Side-chain changes in a minibinder against a colicin D immunity protein domain

The starting design was a helical minibinder of 70 residues, modeled against a colicin D immunity protein domain-containing protein from Halobacteria. All structures and binding effects here were computed, and none was measured.

Target: MNDKDIIQKYSKLIQRFIQNETTASEFSDEYLDEFIEEDGEFSEETYEILQNMFAEAEAYCENPELRGERDIGEAELRNVATETATKLEQRLKDTDC

Starting design: SPELEYLLVRLARRFAVKNGVSEEVRARLVAVAREVAAEADEEWRRNGPGSITPHDILKTMRERQEAVLQ

Helices 1 and 3 of the binder lay against an acidic surface. From helix 1, R10, R14 and K18 formed salt bridges, while L7 and L11 rested on target E58 and L11 also met target F54. From helix 3, H55 and L58 sat against target F35 and its neighbors, with K59 and R62 pairing with acids nearby. Every substitution was made in the binder, on the best design so far, called the incumbent.

The first design combined L58->K and R62->Q in helix 3. L58 had rested against target F35, I36 and F54, and R62 had paired with target D33 and E37 while leaning on I36. Predicted binding was far weaker, and no reliable pose emerged. Putting a charge on a hydrophobic patch and removing one beside acids could each have contributed.

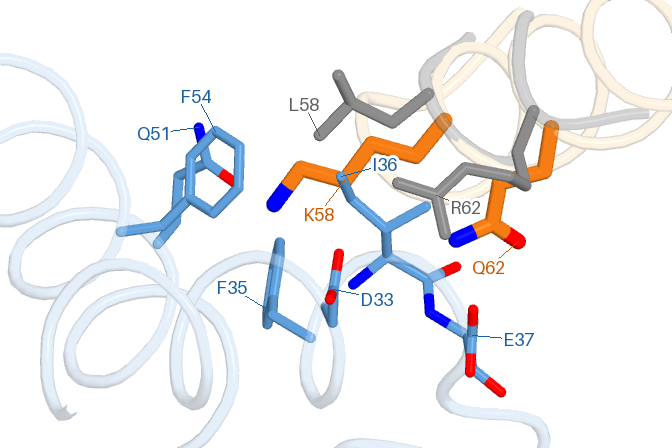
L58->K and R62->Q overlaid on the earlier pose near target F35, I36, E37 and F54, with old side chains gray, new ones orange and target residues blue. Only one of the repeated predictions is pictured each time, with dashes for its possible hydrogen bonds; a bond that most other predictions lack is treated as absent in the text.

Next came R10->Y in helix 1 and T53->W in the loop before helix 3. R10 had formed salt bridges with target E58 and D71, whereas T53 had only grazed target Y47. The calculation strongly disfavored the pair and could not place the binder with confidence. Tyrosine cannot replace arginine's charge, though the bulk of tryptophan may also have mattered.

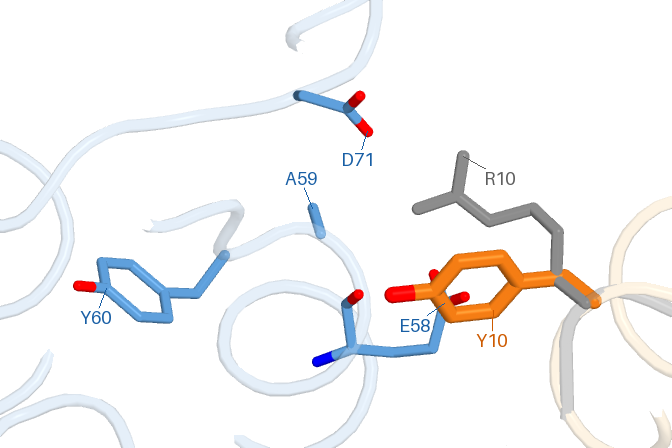
R10->Y overlaid on the earlier pose beside target E58, A59, Y60 and D71.

Y6->R in helix 1 was tried with P54->Q in helix 3. Y6 had brushed target R70, and P54 had rested on target Q51. Computed binding went up, and this design became the incumbent. The contacts did not explain the gain: R6 sat near the like charge of target R70, Q54 only skimmed target Y47, Q51 and F54, and binder L11 lost its packing against target E58.

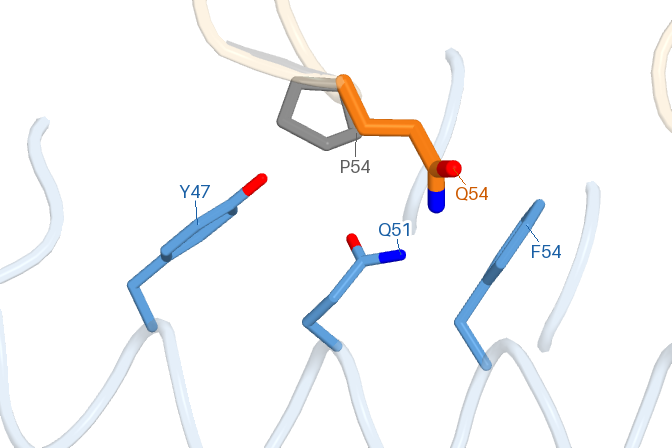
P54->Q with target Y47, Q51 and F54.

On that background, Q54->Y was paired with H55->I. Q54's contacts had been light, but H55 had nestled among target F35, E38, F42 and Y47, hydrogen bonding to the F35 backbone and, through its own backbone, to Y47. Computed binding fell sharply. The pose was too uncertain to read, but isoleucine has neither histidine's flat ring nor its polar nitrogens, a plausible part of the loss.

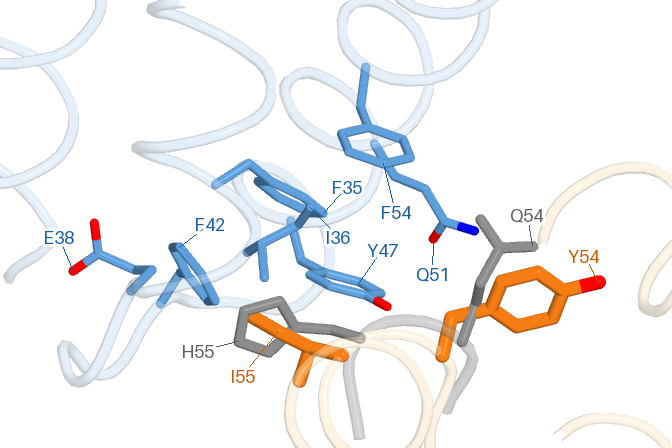
H55->I and Q54->Y among target F35, E38, F42, Y47 and Q51.

T53->D and Q54->E placed acids around the start of helix 3. In the incumbent, T53 lay against target Y47, and Q54 lightly touched target Y47, Q51 and F54. The change was computed to be highly unfavorable, with no dependable pose. Repulsion from an already acidic target was a likely cause.

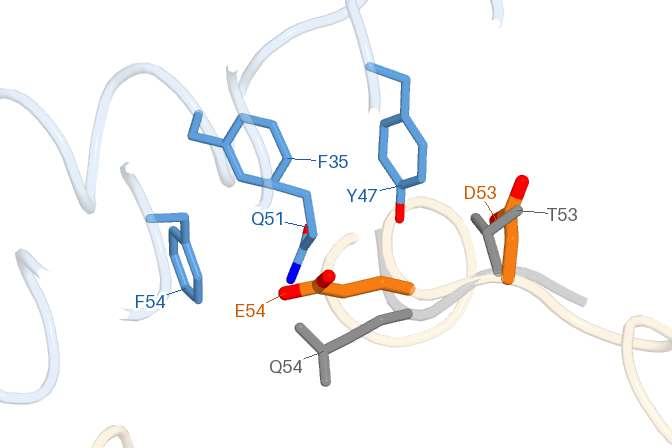
T53->D and Q54->E overlaid on the earlier pose near target F35, Y47, Q51 and F54.

Another design carried L58->N and K59->D. L58 had covered target F35, I36 and F54, while K59 had paired with target D39 and hydrogen bonded to the E38 backbone. Predicted binding was much weaker, and the binder's placement became uncertain. A polar amide probably suited the hydrophobic patch poorly, and aspartate would have faced an acid that lysine had attracted.

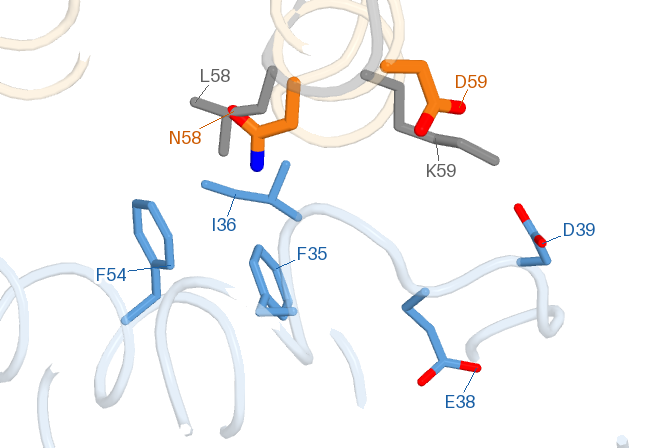
L58->N and K59->D overlaid on the earlier pose by target F35, I36, E38, D39 and F54.

R13->L was made alone, at a helix 1 position with no consistent target contact. The calculation favored it, and it was carried forward. L13 made no lasting contact either, so the interface offered no explanation. Leucine may have steadied the helix by relieving repulsion among the binder's neighboring arginines.

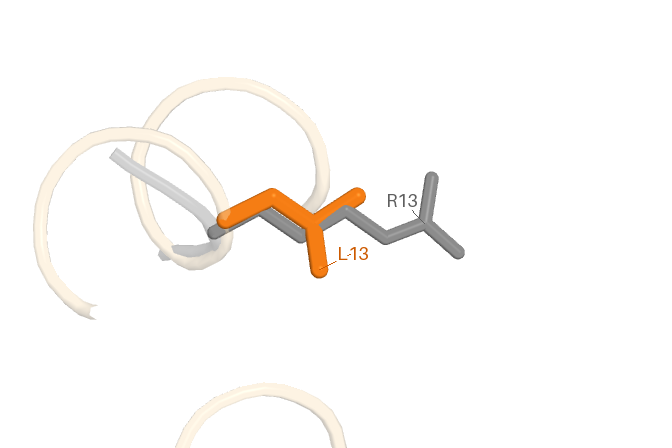
R13->L, with no target residue near enough to draw.

R14->W and R62->K followed. R14 had hydrogen bonded to target S28, paired with D29 and lain against L32; R62 had bridged target D33 and E37 beside I36. Computed binding dropped steeply. W14 hydrogen bonded to target D29 and rested on L32 and D33, while K62 touched target I36 and E37 without salt bridges. Binder H55 gained a hydrogen bond to the target E38 backbone, but binder L58 came off target I36. Lost charge pairing at either substituted site was the likely cost.

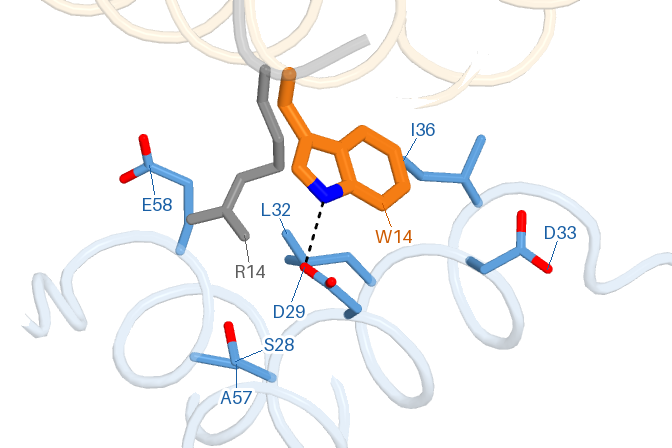
R14->W with target S28, D29, L32 and D33.

In helix 2, V25->T and R26->A replaced residues that had not steadily engaged the target. Predicted binding was stronger, and both joined the incumbent. The new side chains likewise made no regular contact, leaving the gain unexplained. An indirect effect of either on the binder's fold was possible.

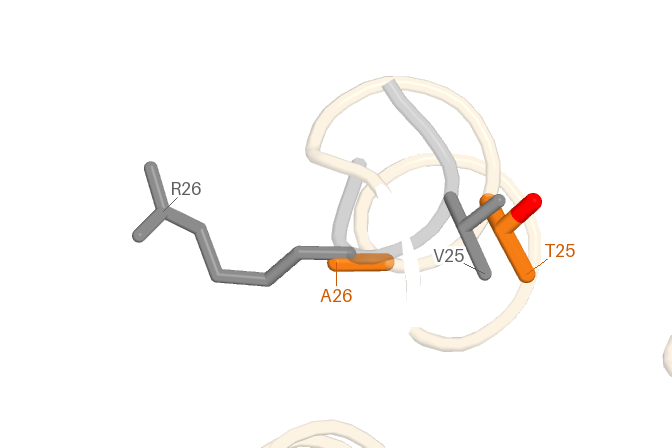
V25->T and R26->A, with no target residue within drawing range.

D56->R reversed a charge on helix 3, where aspartate had no persistent target partner. Computed binding was essentially unchanged, and the incumbent kept D56. R56 found no partner either, suggesting that extra positive charge offered little unless it reached a target acid.

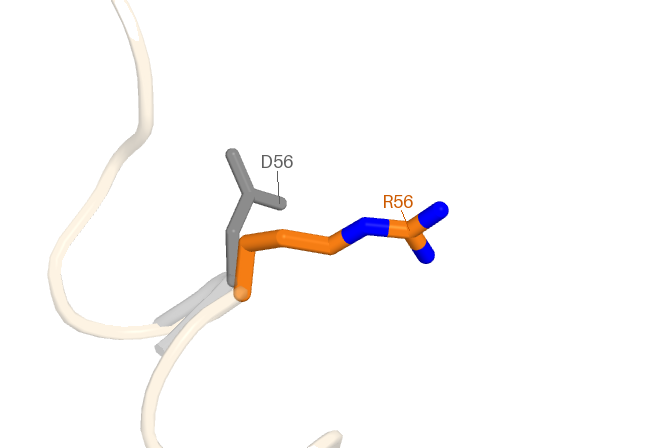
D56->R, with no target residue close enough to show.

K18->A was combined with R62->Q. Both original residues had formed salt bridges with target D33, and R62 had also engaged target E37 and I36. The calculation heavily disfavored this design. A18 had no steady contact, and Q62 kept only the packing against target I36. Binder L11 also left target F54, and hydrogen bonds to the target backbone rearranged. Stripping target D33 and E37 of their partners probably drove the loss.

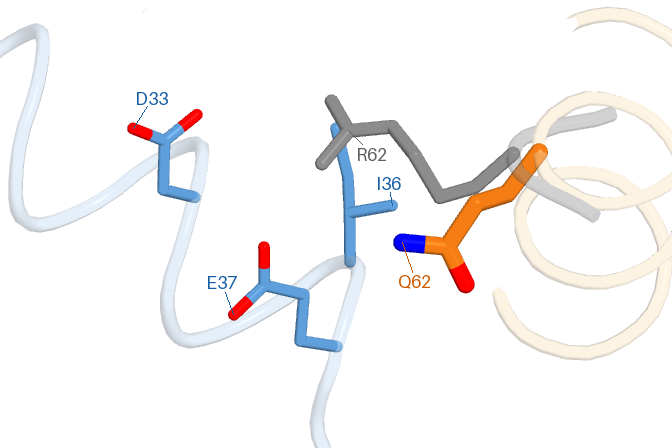
R62->Q beside target D33, I36 and E37.

The next design held H55->N and K59->E. H55 had occupied the site lined by target F35, E38, F42 and Y47, and K59 had reached target D39 and the E38 backbone. Predicted binding weakened greatly, without a trustworthy pose. Asparagine may have been too small for the site, and glutamate may have been repelled by the acidic loop.

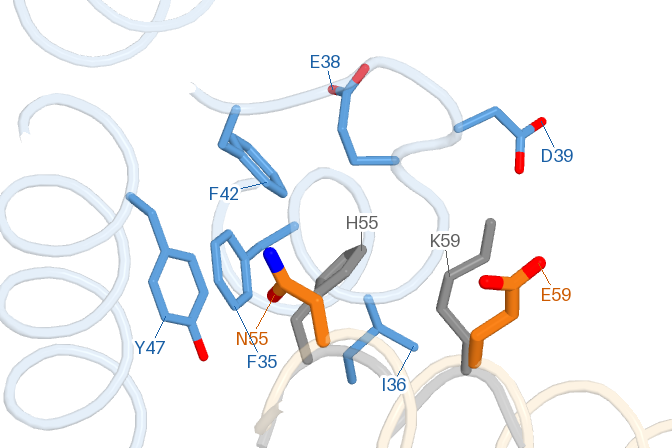
H55->N and K59->E overlaid on the earlier pose near target F35, E38, D39, F42 and Y47.

L11->W and L58->D changed leucines that shared target F54, with L11 also touching target E58 and L58 touching target F35 and I36. The pair was computed to be very unfavorable. The binder shifted, bringing W11 onto target I36 and F54 and D58 into a hydrogen bond with target Y47. Binder R6 gained salt bridges to target E58 and D71, but binder R10 lost target D71, and binder H55 lost its bond to the target F35 backbone. Added bulk, a charge on the hydrophobic patch, or both may have forced the move.

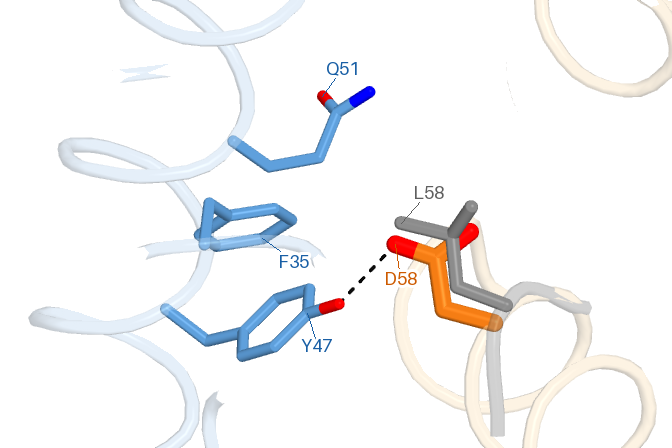
L58->D near target F35, Y47 and Q51, with the old binder overlaid on the new pose.

R10->S came with E66->D. R10 had paired with target E58 and D71 and hydrogen bonded to the E58 backbone; E66, in helix 3, had sat near the like charge of target E37. Computed binding went down. S10 hydrogen bonded to target E58, and D66 had no regular contact. Target E58 lost binder L11 but gained a salt bridge from binder R6 and a bond to its backbone from binder R14, which may have partly offset the missing arginine.

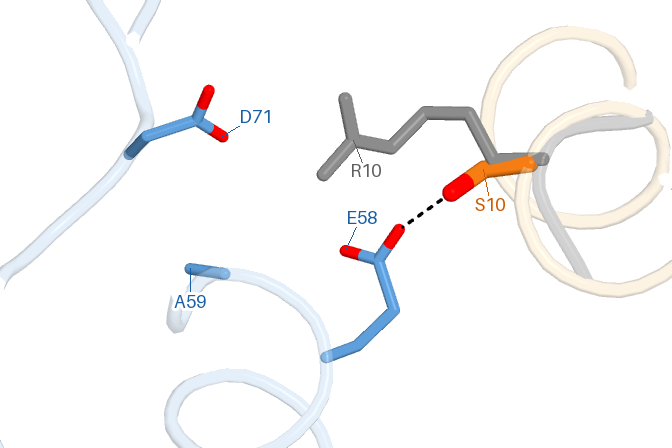
R10->S with target E58, A59 and D71.

R10->I and K18->R altered the helix 1 residues that had paired with target E58 and D71 and with target D33, respectively. Predicted binding was far weaker, and the model gave no convincing placement. Isoleucine offers acids neither charge nor a side-chain hydrogen bond, which seemed the likelier problem, although K18->R was never tested alone.

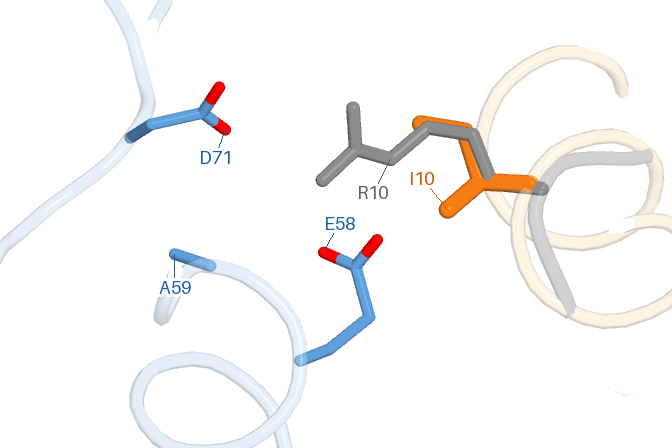
R10->I near target E58, A59 and D71.

R14->W returned, this time with R62->N. In the incumbent, R14 paired with target D29 and leaned on L32, while R62 engaged target D33, E37 and I36. The calculation strongly disfavored the combination. W14 hydrogen bonded to target D29 and lay across D29, L32 and D33; N62 only rested on target I36, which binder L58 no longer covered. Neutral contacts apparently could not replace the salt bridges.

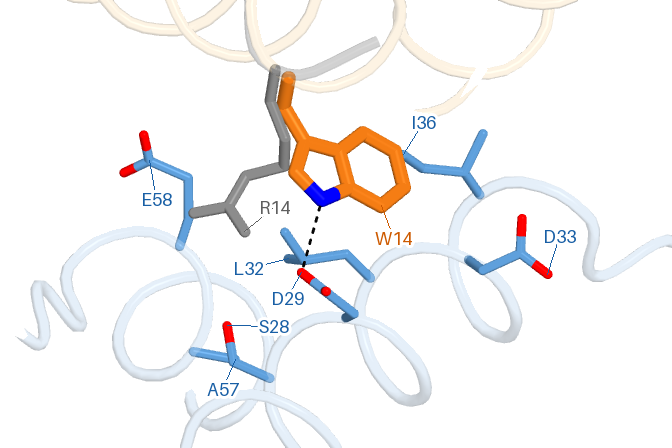
R14->W among target S28, D29, L32, D33 and I36.

R14->T then changed only the arginine that met target D29 and L32. Computed binding went down by a wide margin. T14 made no stable target contact. This design isolated the importance of R14, whose reach and charge were probably both useful: threonine had neither, and tryptophan had offered reach without charge.

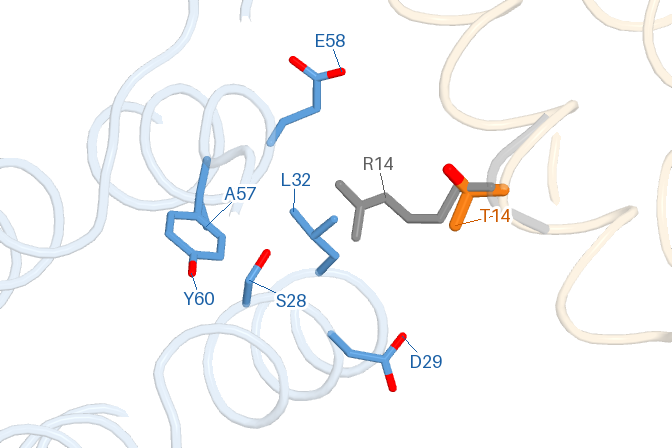
R14->T with target S28, D29 and L32.

Q54->Y was revisited alongside H55->M. Q54 had grazed target Y47, Q51 and F54, and H55 had hydrogen bonded to the target F35 backbone from its largely aromatic site. The design was computed to be markedly unfavorable. Y54 rested on target Q51 and made a backbone hydrogen bond with Y47. M55 kept the packing against target F35, E38, F42 and Y47 but not histidine's hydrogen bonds, and binder K59 lost its bond to the target E38 backbone. New salt bridges from binder R6 and R14 did not compensate. Filling the site seemed insufficient, though Y54 may have shared the blame.

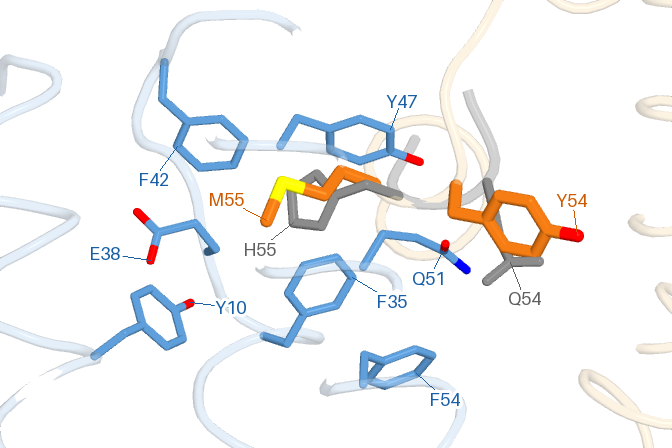
H55->M and Q54->Y with target F35, E38, F42, Y47 and Q51.

L11->R was paired with L58->M. L11 had lain against target F54 and E58, and L58 against target F35, I36 and F54. Predicted binding was much weaker, leaving no well-defined pose. Despite the nearby acid, arginine may have been costly to bury beside target F54, and methionine may have fitted less snugly than leucine.

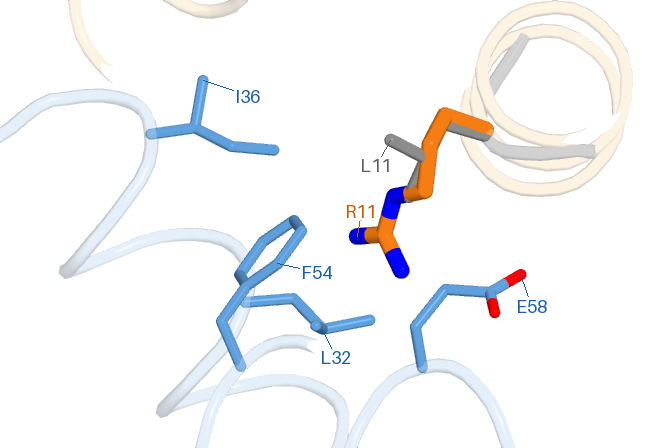
L11->R overlaid on the earlier pose by target L32, I36, F54 and E58.

The best design overall carried Y6->R, R13->L, V25->T, R26->A and P54->Q. Its predicted binding was far stronger than that of the starting design, and its interface was modeled with confidence.

Final design: SPELERLLVRLALRFAVKNGVSEETAARLVAVAREVAAEADEEWRRNGPGSITQHDILKTMRERQEAVLQ

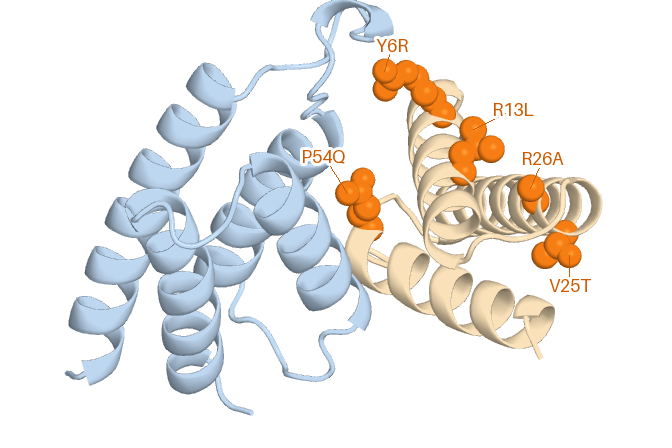
The whole final complex, with the target pale blue, the binder pale orange and side chains that differ from the start as orange spheres.

For this target, the predictions favored a hydrophobic center flanked by long, positive side chains. At the center, they preferred leucines at binder positions 11 and 58, together covering target F35, I36 and F54, and histidine at 55, which both packed among aromatics and hydrogen bonded to the target backbone. Around these, they favored binder R10 facing target E58 and D71, R14 facing target D29, K18 facing target D33, K59 facing target D39, and R62 facing target D33 and E37. Of these positions only 14 was changed alone, so the case for the others rested on paired substitutions and modeled contacts.

The calculation disfavored designs that put polar or charged residues in place of the central leucines, added acids at binder positions 53, 54 or 59, replaced H55, or traded salt-bridging residues for neutral ones. The computed gains came from the rim of the interface and from positions outside it, with the central residues and their positive neighbors left in place.